# Reading the interface between a minibinder and bacterial ribonuclease Z

An arginine in a surface loop sets the character of this site on bacterial ribonuclease Z. Its long side chain offers both a positive charge and a surface to pack against, and more arginines flank it in the sequence. Beside this basic stretch lies a less polar patch of phenylalanine, isoleucine, tyrosine and proline. The binder is a helical miniprotein of 73 residues that begins with an acidic loop.

Target sequence: MDVIICLDDKNGMIFNHRRQSRDRAVIADILNCLNGKRLLINSFSESLFKNTEENITIEGNPLAKATEEDVCFIENFALLPYIERIDRLIVYRWNRIYPADRYLDISLDCNWKMISTTEISGYSHEKITKEIYTR

Starting binder sequence: DEEEDEDDSHDSIDGLLRKLERRARRERLGPRFVRIYAILRFYARHSPDTKRRFLAVVGPRARAVGRAAALAQ

Co-folded model of the target and the binder:
Amino acid sequence: MDVIICLDDKNGMIFNHRRQSRDRAVIADILNCLNGKRLLINSFSESLFKNTEENITIEGNPLAKATEEDVCFIENFALLPYIERIDRLIVYRWNRIYPADRYLDISLDCNWKMISTTEISGYSHEKITKEIYTR
Amino acid sequence: DEEEDEDDSHDSIDGLLRKLERRARRERLGPRFVRIYAILRFYARHSPDTKRRFLAVVGPRARAVGRAAALAQ
Repeated sequence: MDVIICLDDKNGMIFNHRRQSRDRAVIADILNCLNGKRLLINSFSESLFKNTEENITIEGNPLAKATEEDVCFIENFALLPYIERIDRLIVYRWNRIYPADRYLDISLDCNWKMISTTEISGYSHEKITKEIYTR
Repeated sequence: DEEEDEDDSHDSIDGLLRKLERRARRERLGPRFVRIYAILRFYARHSPDTKRRFLAVVGPRARAVGRAAALAQ
């Protein structure tokens, strides 16, 4: 499966049950890159994807339910238990430091190779950095 | 007048910051501002960048913010 995450500069993901940030440019880019693949999210992320015609499936644990051809967007789950099933990791970096009590639990500088980096002009962020990693 | 933006939702820390910044810029220090201020005062203790943005809004307006908070109680 492919997994999509958003990170602050300290690899933080969330704080006190509230996401650190959101930007419609990130959502548009995610949907634009699905290429007909199913996107799995949980109910926490549902509000980010309202009013879309893409193939979105709501699961309590997207990482546990995803097939090999699925894409997961994850804000509030650990990745380490599922690491052997992750083929590509797609990272959107906010380029800021936010409060965090959940962090990315896998190391991107071991066993992962960055194959792409691009910059996106956000609606509420001057620059969002998109990175794609494979093993 | 409130501006609503999809990205300025209460479901994100950054969205709350942008709401606070915009309301302060327009001098709209009513009950909604005070509620957002109280939430962000908590978060500001947990990130230097959040603290910097929060103080940039609140510091120059400390007396007005203090009066608004007292009236909301």

All structures and binding effects described here are computed predictions, and none has been measured. Each round mutates the binder and compares the result with the current lead, meaning the best design up to that point.

## The acidic loop and the start of helix 1

Round 1 tries Glu6→Pro, and the variant is expected to be a weaker binder than the starting design. In the binder's opening loop, Glu6 rests against target Arg24 and hydrogen-bonds through its backbone to target Arg22. Proline restricts the backbone and has no amide hydrogen, so it may disturb this arrangement. That is an inference, since the variant cannot be placed reliably on the target.

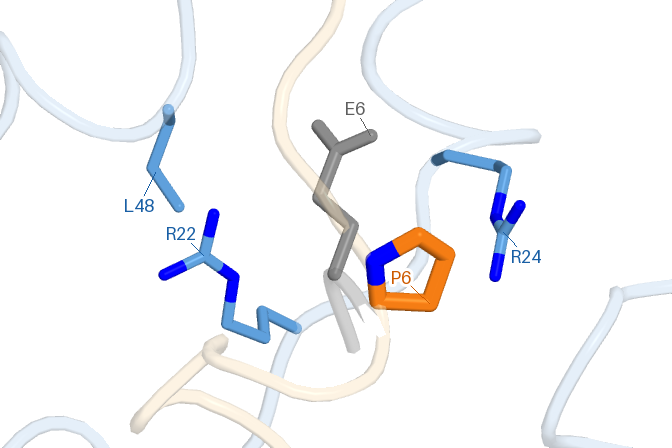
Glu6→Pro laid onto the earlier design's pose, with the old side chain in gray, the new one in orange, and target Arg22, Arg24 and Leu48 in blue. Throughout, dashed lines are the polar contacts of just the one model drawn; a bond that most other predictions lack is treated as absent in the text.

Round 2 makes Asp7→Gln, which also gives a weaker predicted binder. Loop residue Asp7 lies against target Asp23 and Arg24, forming a salt bridge with the arginine and a hydrogen bond to its backbone. A neutral amide would relieve repulsion from Asp23 but give up the salt bridge. No dependable pose emerges, though the result suggests that the attraction matters more.

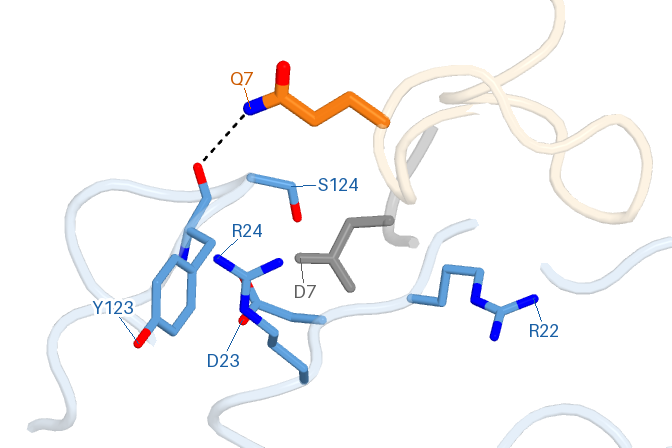
Asp7→Gln beside target Arg22, Asp23 and Arg24.

With Asp7→Tyr in round 3, the expectation is again a weaker binder. Tyrosine can hydrogen-bond and could in principle stack on an arginine, but it cannot replace the charge pairing with target Arg24. Its own contacts are uncertain because the complex has no clear geometry.

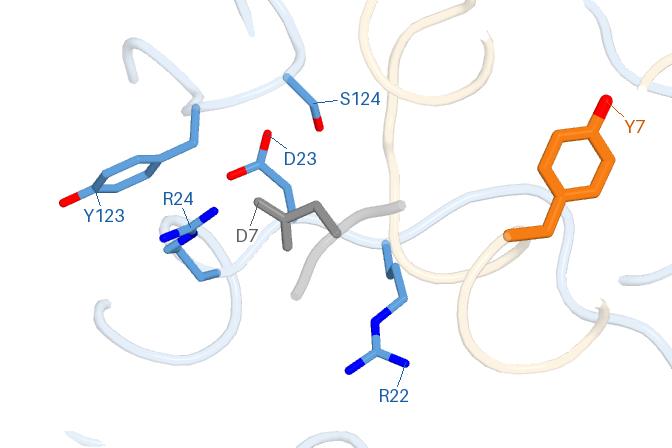
Asp7→Tyr overlaid on the earlier pose, with target Asp23, Arg24 and Tyr123.

Round 4 introduces Asp11→Pro and is expected to yield a far weaker binder. Asp11, late in the loop, forms salt bridges with target Arg19 and Arg22, packs against Arg22 and hydrogen-bonds to target Ser47. Its backbone also pairs with that of target Arg19. Proline removes the carboxylate and constrains the main chain, which may be why no convincing complex is found.

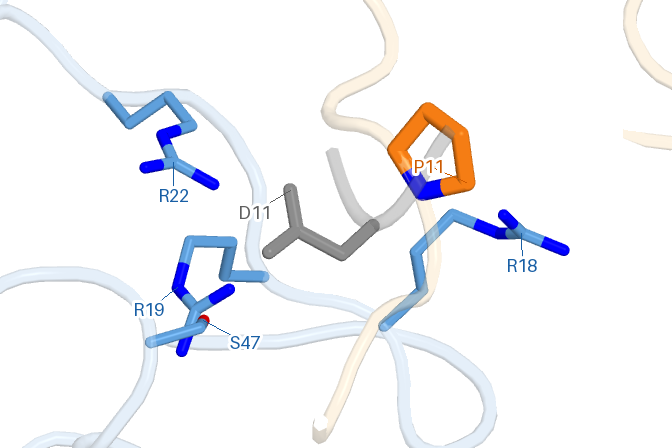
Asp11→Pro on the earlier pose, among target Arg18, Arg19, Arg22 and Ser47.

In round 5, Asp14→Tyr produces a binder predicted to be weaker. Near the start of helix 1, Asp14 fits against target Ser21 and Tyr98 and hydrogen-bonds to them and to target His125, while its backbone pairs with target Gln20. The variant's placement is unresolved, but a large ring probably cannot satisfy polar groups gathered around a short carboxylate.

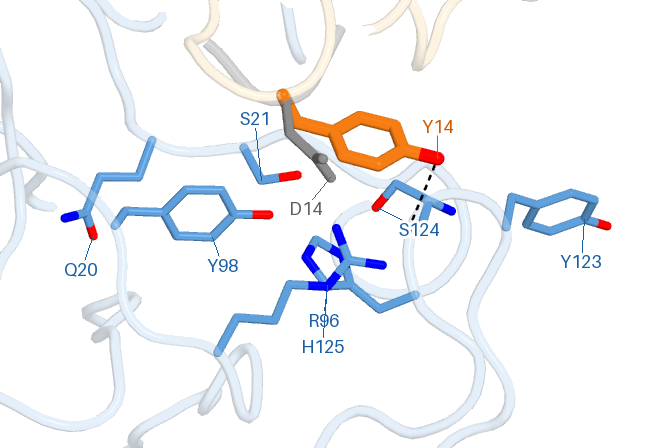
Asp14→Tyr with target Gln20, Ser21, Tyr98 and His125.

Round 6 combines Asp14→Arg + Asp49→Leu, and a far weaker binder is expected. Arginine brings extra length and reversed charge to the polar network around binder position 14, while leucine replaces a helix 3 residue that touches target Ile97. The arginine is the natural suspect on so basic a surface, but there is no trustworthy pose and neither mutation is tested alone.

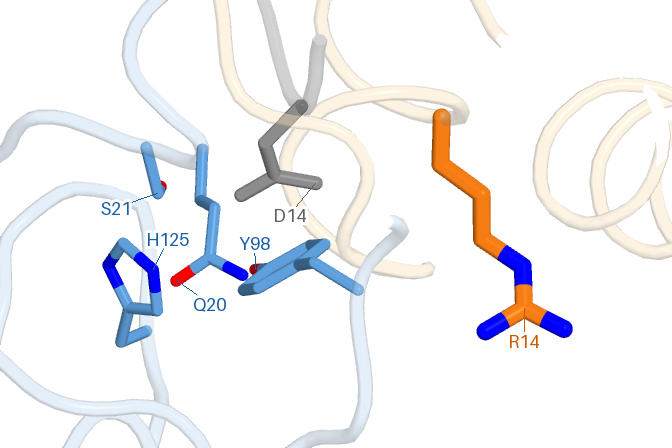
Asp14→Arg superimposed on the earlier pose, near target Ser21, Tyr98 and His125.

Round 7 tests Asp7→Trp, for which the prediction is a far weaker binder. As with glutamine and tyrosine, the charge that pairs with target Arg24 is gone and the binding mode is uncertain. The bulk of the indole may add a further penalty. The starting design remains the current lead.

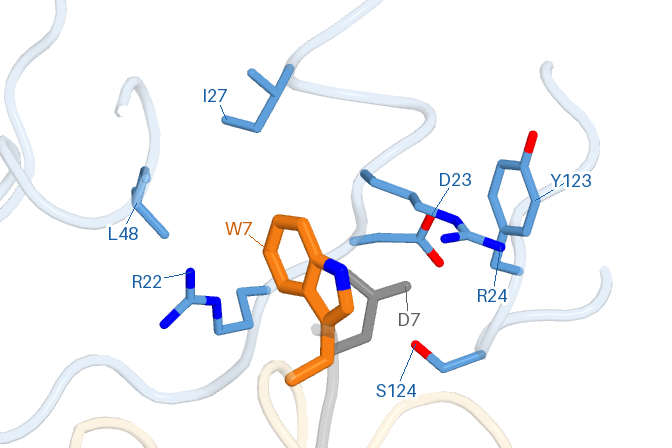
Asp7→Trp with target Asp23, Arg24, Ile27 and Tyr123.

## Helix 3 and the loop along the arginines

Round 8 makes Thr50→Leu, and this variant is expected to be a stronger binder. Thr50 in helix 3 only grazes target Ile97, Tyr98 and Pro99, whereas leucine settles against Pro99. A longer, nonpolar side chain plausibly suits the hydrocarbon face of the proline ring. Elsewhere, binder Ser12 gains packing with target Arg22, and binder Arg53 with target Arg96. Leu50 is carried forward in the current lead.

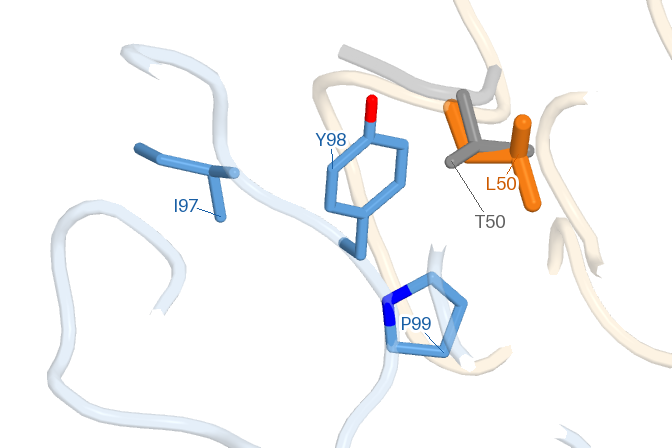
Thr50→Leu next to target Ile97, Tyr98 and Pro99.

Ser12→Thr, in round 9, is predicted to make a far weaker binder. Ser12 sits just before helix 1, tucked against target Arg19, Ser21 and Arg22. Threonine keeps the hydroxyl and adds only a methyl group, but that branch is close to the backbone, where there may be no room. Without a reliable model of the complex, crowding remains a hypothesis.

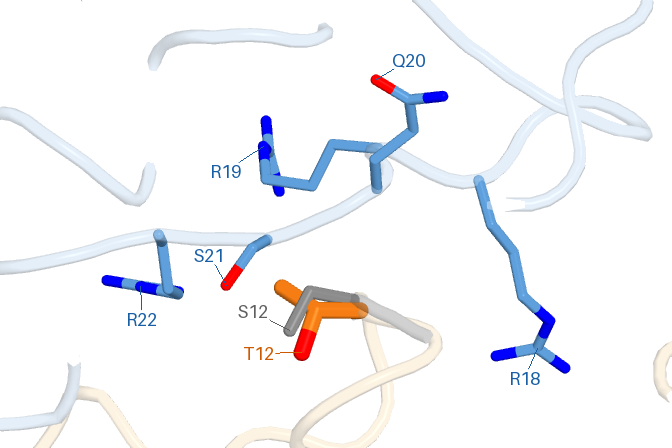
Ser12→Thr alongside target Arg19, Ser21 and Arg22.

Round 10 pairs Asp7→Glu + Lys19→Ile, giving what is expected to be a stronger binder. Glu7 keeps the salt bridge to target Arg24 and the hydrogen bond to its backbone, and it still lies near the like charge of target Asp23. Relative to the current lead, it adds packing against target Arg24 and Ser124. Binder position 19, in helix 1, has no persistent target contact before or after.

Meanwhile, binder Glu6 loses its packing against target Arg24, and binder Arg18 loses a hydrogen bond to the backbone of target Ser124. Greater reach with the same charge is an appealing explanation for the net gain, but the credit belongs to the pair. Both mutations join the current lead.

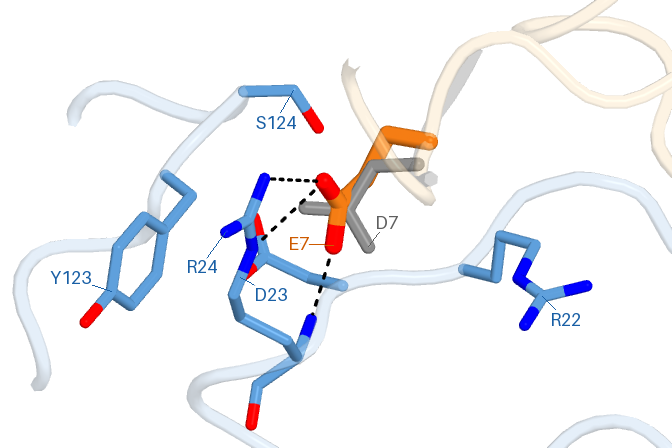
Asp7→Glu with target Asp23, Arg24 and Ser124.

Round 11 brings Glu6→Gln + Leu50→Trp, and the modelled result is a far weaker binder. By now Glu6 only brushes target Arg22 and Arg24, while Leu50 rests on target Pro99. Glutamine may reduce the loop's general attraction to the arginines, and tryptophan may be too large for the space by the proline. The variant has no well-defined pose, and the effects cannot be separated.

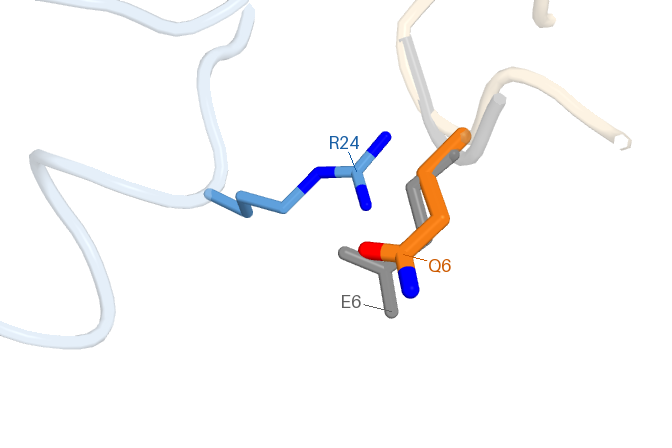
Glu6→Gln near target Arg24.

In round 12, His10→Glu is expected to give a stronger binder. Either residue at this loop position hydrogen-bonds through its backbone to target Arg18, so the local contacts do not explain the difference. Extra negative charge near the arginines may help at longer range, and binder Tyr43 gains a hydrogen bond to target Asn16. The current lead now includes Glu10.

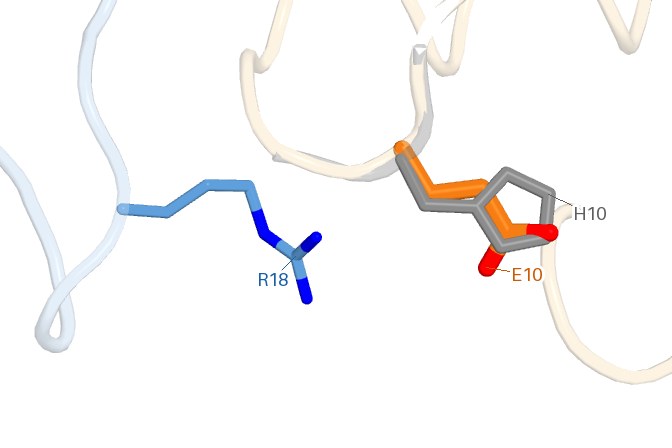
His10→Glu beside target Arg18.

## The helical face and the adjoining loop

Round 13 changes Ile13→Phe, and a far weaker binder is predicted. At the start of helix 1, Ile13 pairs its backbone with target Arg19 and Gln20 and packs against target Gln20 and Pro99. Phenylalanine keeps the Arg19 and Pro99 contacts but loses hold of Gln20. Binder Glu6 and Ser12 also lose contacts with target Arg22, and binder Tyr43 stops packing against target Arg18, although Glu6 regains target Arg24. The ring seems to pry apart a closely fitted region.

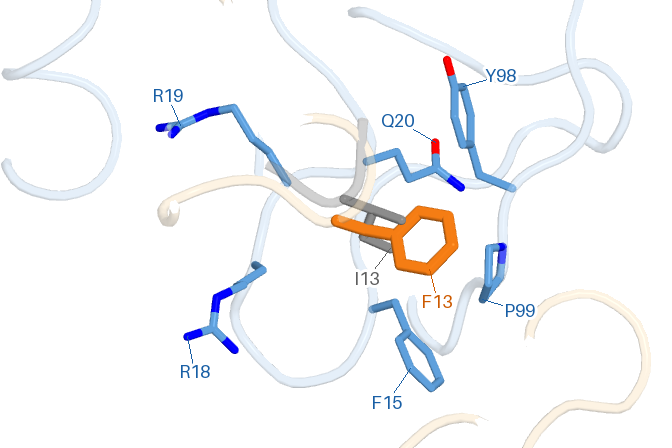
Ile13→Phe among target Phe15, Arg19, Gln20 and Pro99.

Asp49→Glu in round 14 leaves predicted binding about the same. Both acids lean on target Ile97 from helix 3, so the extra methylene apparently adds little. Binder Glu6 gains a salt bridge with target Arg24 and binder Glu7 reaches target Tyr123, yet these bring no clear benefit. The current lead keeps Asp49.

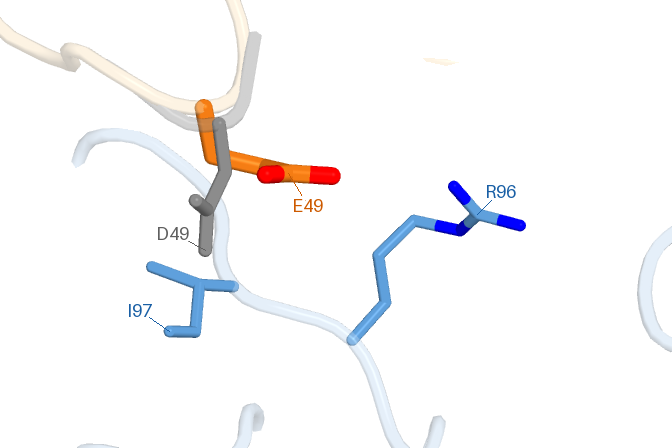
Asp49→Glu with target Arg96 and Ile97.

Round 15 joins Asp11→Pro + Ile39→Leu, a combination expected to be a far weaker binder. Pro11 makes a backbone hydrogen bond to target Arg18 in place of the aspartate's links to target Arg19, Arg22 and Ser47. Position 39 in helix 2 scarcely reaches target Arg18 with either side chain. The binder shifts: its Asp8 finds a salt bridge with target Arg22, its Glu6 loses the backbone bond to that arginine, and its Glu7 leaves target Asp23. Round 4 suggests that proline alone could account for the loss.

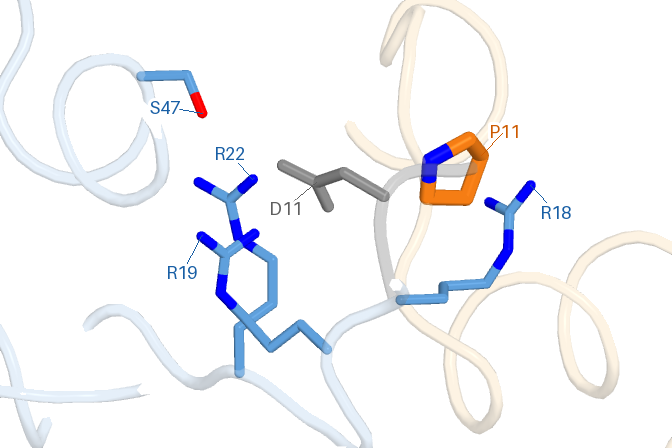
Asp11→Pro with target Arg18, Arg19, Arg22 and Ser47.

## Both ends of the acidic loop and helix 2

Round 16 tries Asp5→Val + Phe42→Ile, and the binder is expected to be about as strong as the current lead. Valine trades the salt bridge with target Arg24 for a glancing contact. In helix 2, Phe42 only skims target Phe15, and isoleucine has no lasting contact. Binder Glu7 picks up target Tyr123, while packing is lost from binder Ser9 and Ser12 to target Arg22 and from binder Tyr43 to target Arg18. Both mutated positions look peripheral, though opposing effects could cancel. Neither mutation is kept.

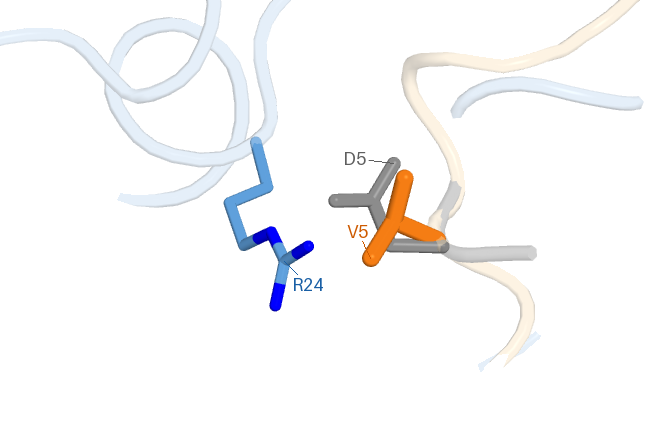
Asp5→Val near target Arg24.

With Asp5→Gln in round 17, expected binding is essentially unchanged. A hydrogen bond to target Arg24 replaces the salt bridge, and binder Ile13 gains packing against target Arg18 as binder Tyr43 loses it. Together with the valine variant, this suggests that charge at position 5 is dispensable, perhaps because binder Glu7 already pairs with the same arginine. Asp5 stays.

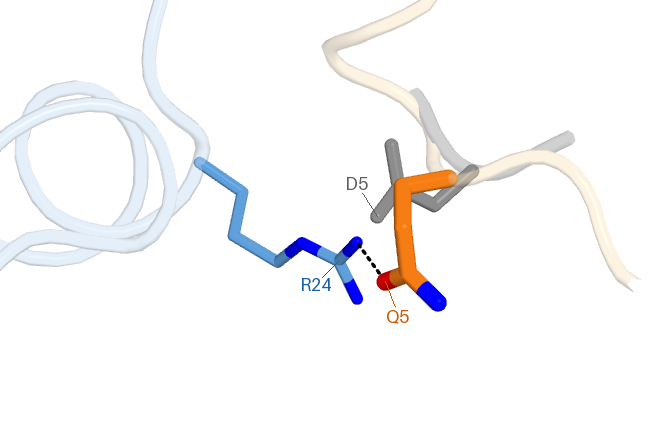
Asp5→Gln beside target Arg24.

Round 18 makes Asp11→Tyr, which is expected to be a far weaker binder. Tyrosine keeps an ordinary backbone but cannot form the aspartate's salt bridges with target Arg19 and Arg22, and no credible pose is obtained. Since proline and tyrosine both fare badly, the small charged side chain itself probably matters. The current lead is unchanged.

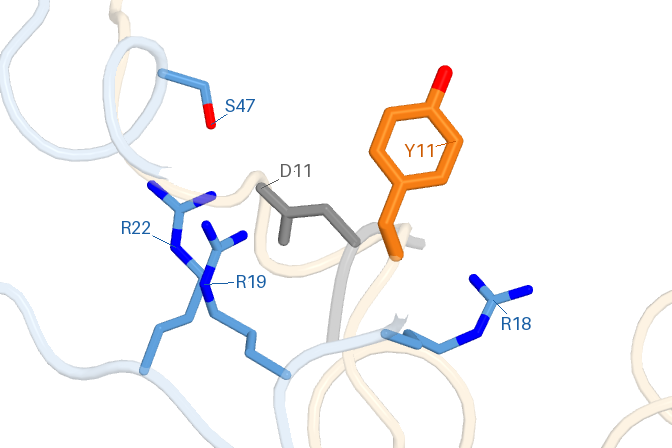
Asp11→Tyr laid onto the earlier pose, with target Arg19, Arg22 and Ser47.

## The interface as a whole

The best design is the one from round 12, carrying Asp7→Glu + His10→Glu + Lys19→Ile + Thr50→Leu. It is expected to be a far stronger binder than the start, and its interface is modelled with confidence.

Final binder sequence: DEEEDEEDSEDSIDGLLRILERRARRERLGPRFVRIYAILRFYARHSPDLKRRFLAVVGPRARAVGRAAALAQ

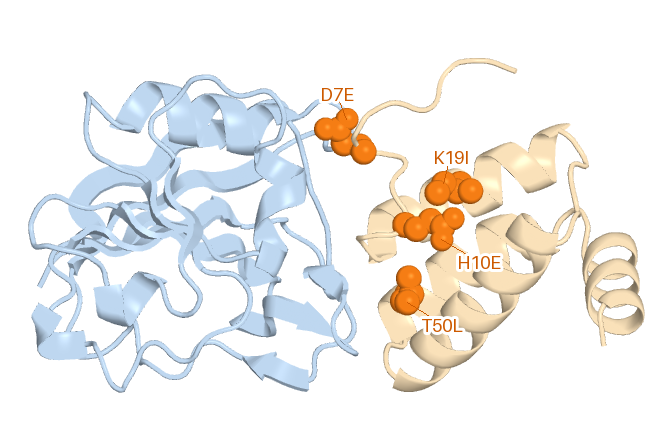
The whole final complex, with the target in pale blue, the binder in pale orange and the side chains that differ from the start as orange spheres.

The predictions favor a closely fitted core at binder positions 11 to 14. Asp11 engages target Arg19 and Arg22, and the small Ser12 nestles against the same stretch. Ile13 combines backbone pairing with packing against target Gln20 and Pro99, while Asp14 hydrogen-bonds to target Ser21, Tyr98 and His125.

Around that core, they favor an acid at binder position 7 facing target Arg24, glutamate at position 10 near target Arg18, and a medium-sized nonpolar residue such as leucine at position 50 against target Pro99. Binder Tyr43 and His46 cover target Phe15, though no mutation tests their importance. Binder positions 5, 42 and 49 appear more tolerant.

The changes to avoid, on these predictions, are proline in the contacting loop, loss of the acid at position 7, 11 or 14, and extra bulk in the core, where even a methyl group at position 12 carries a large expected cost.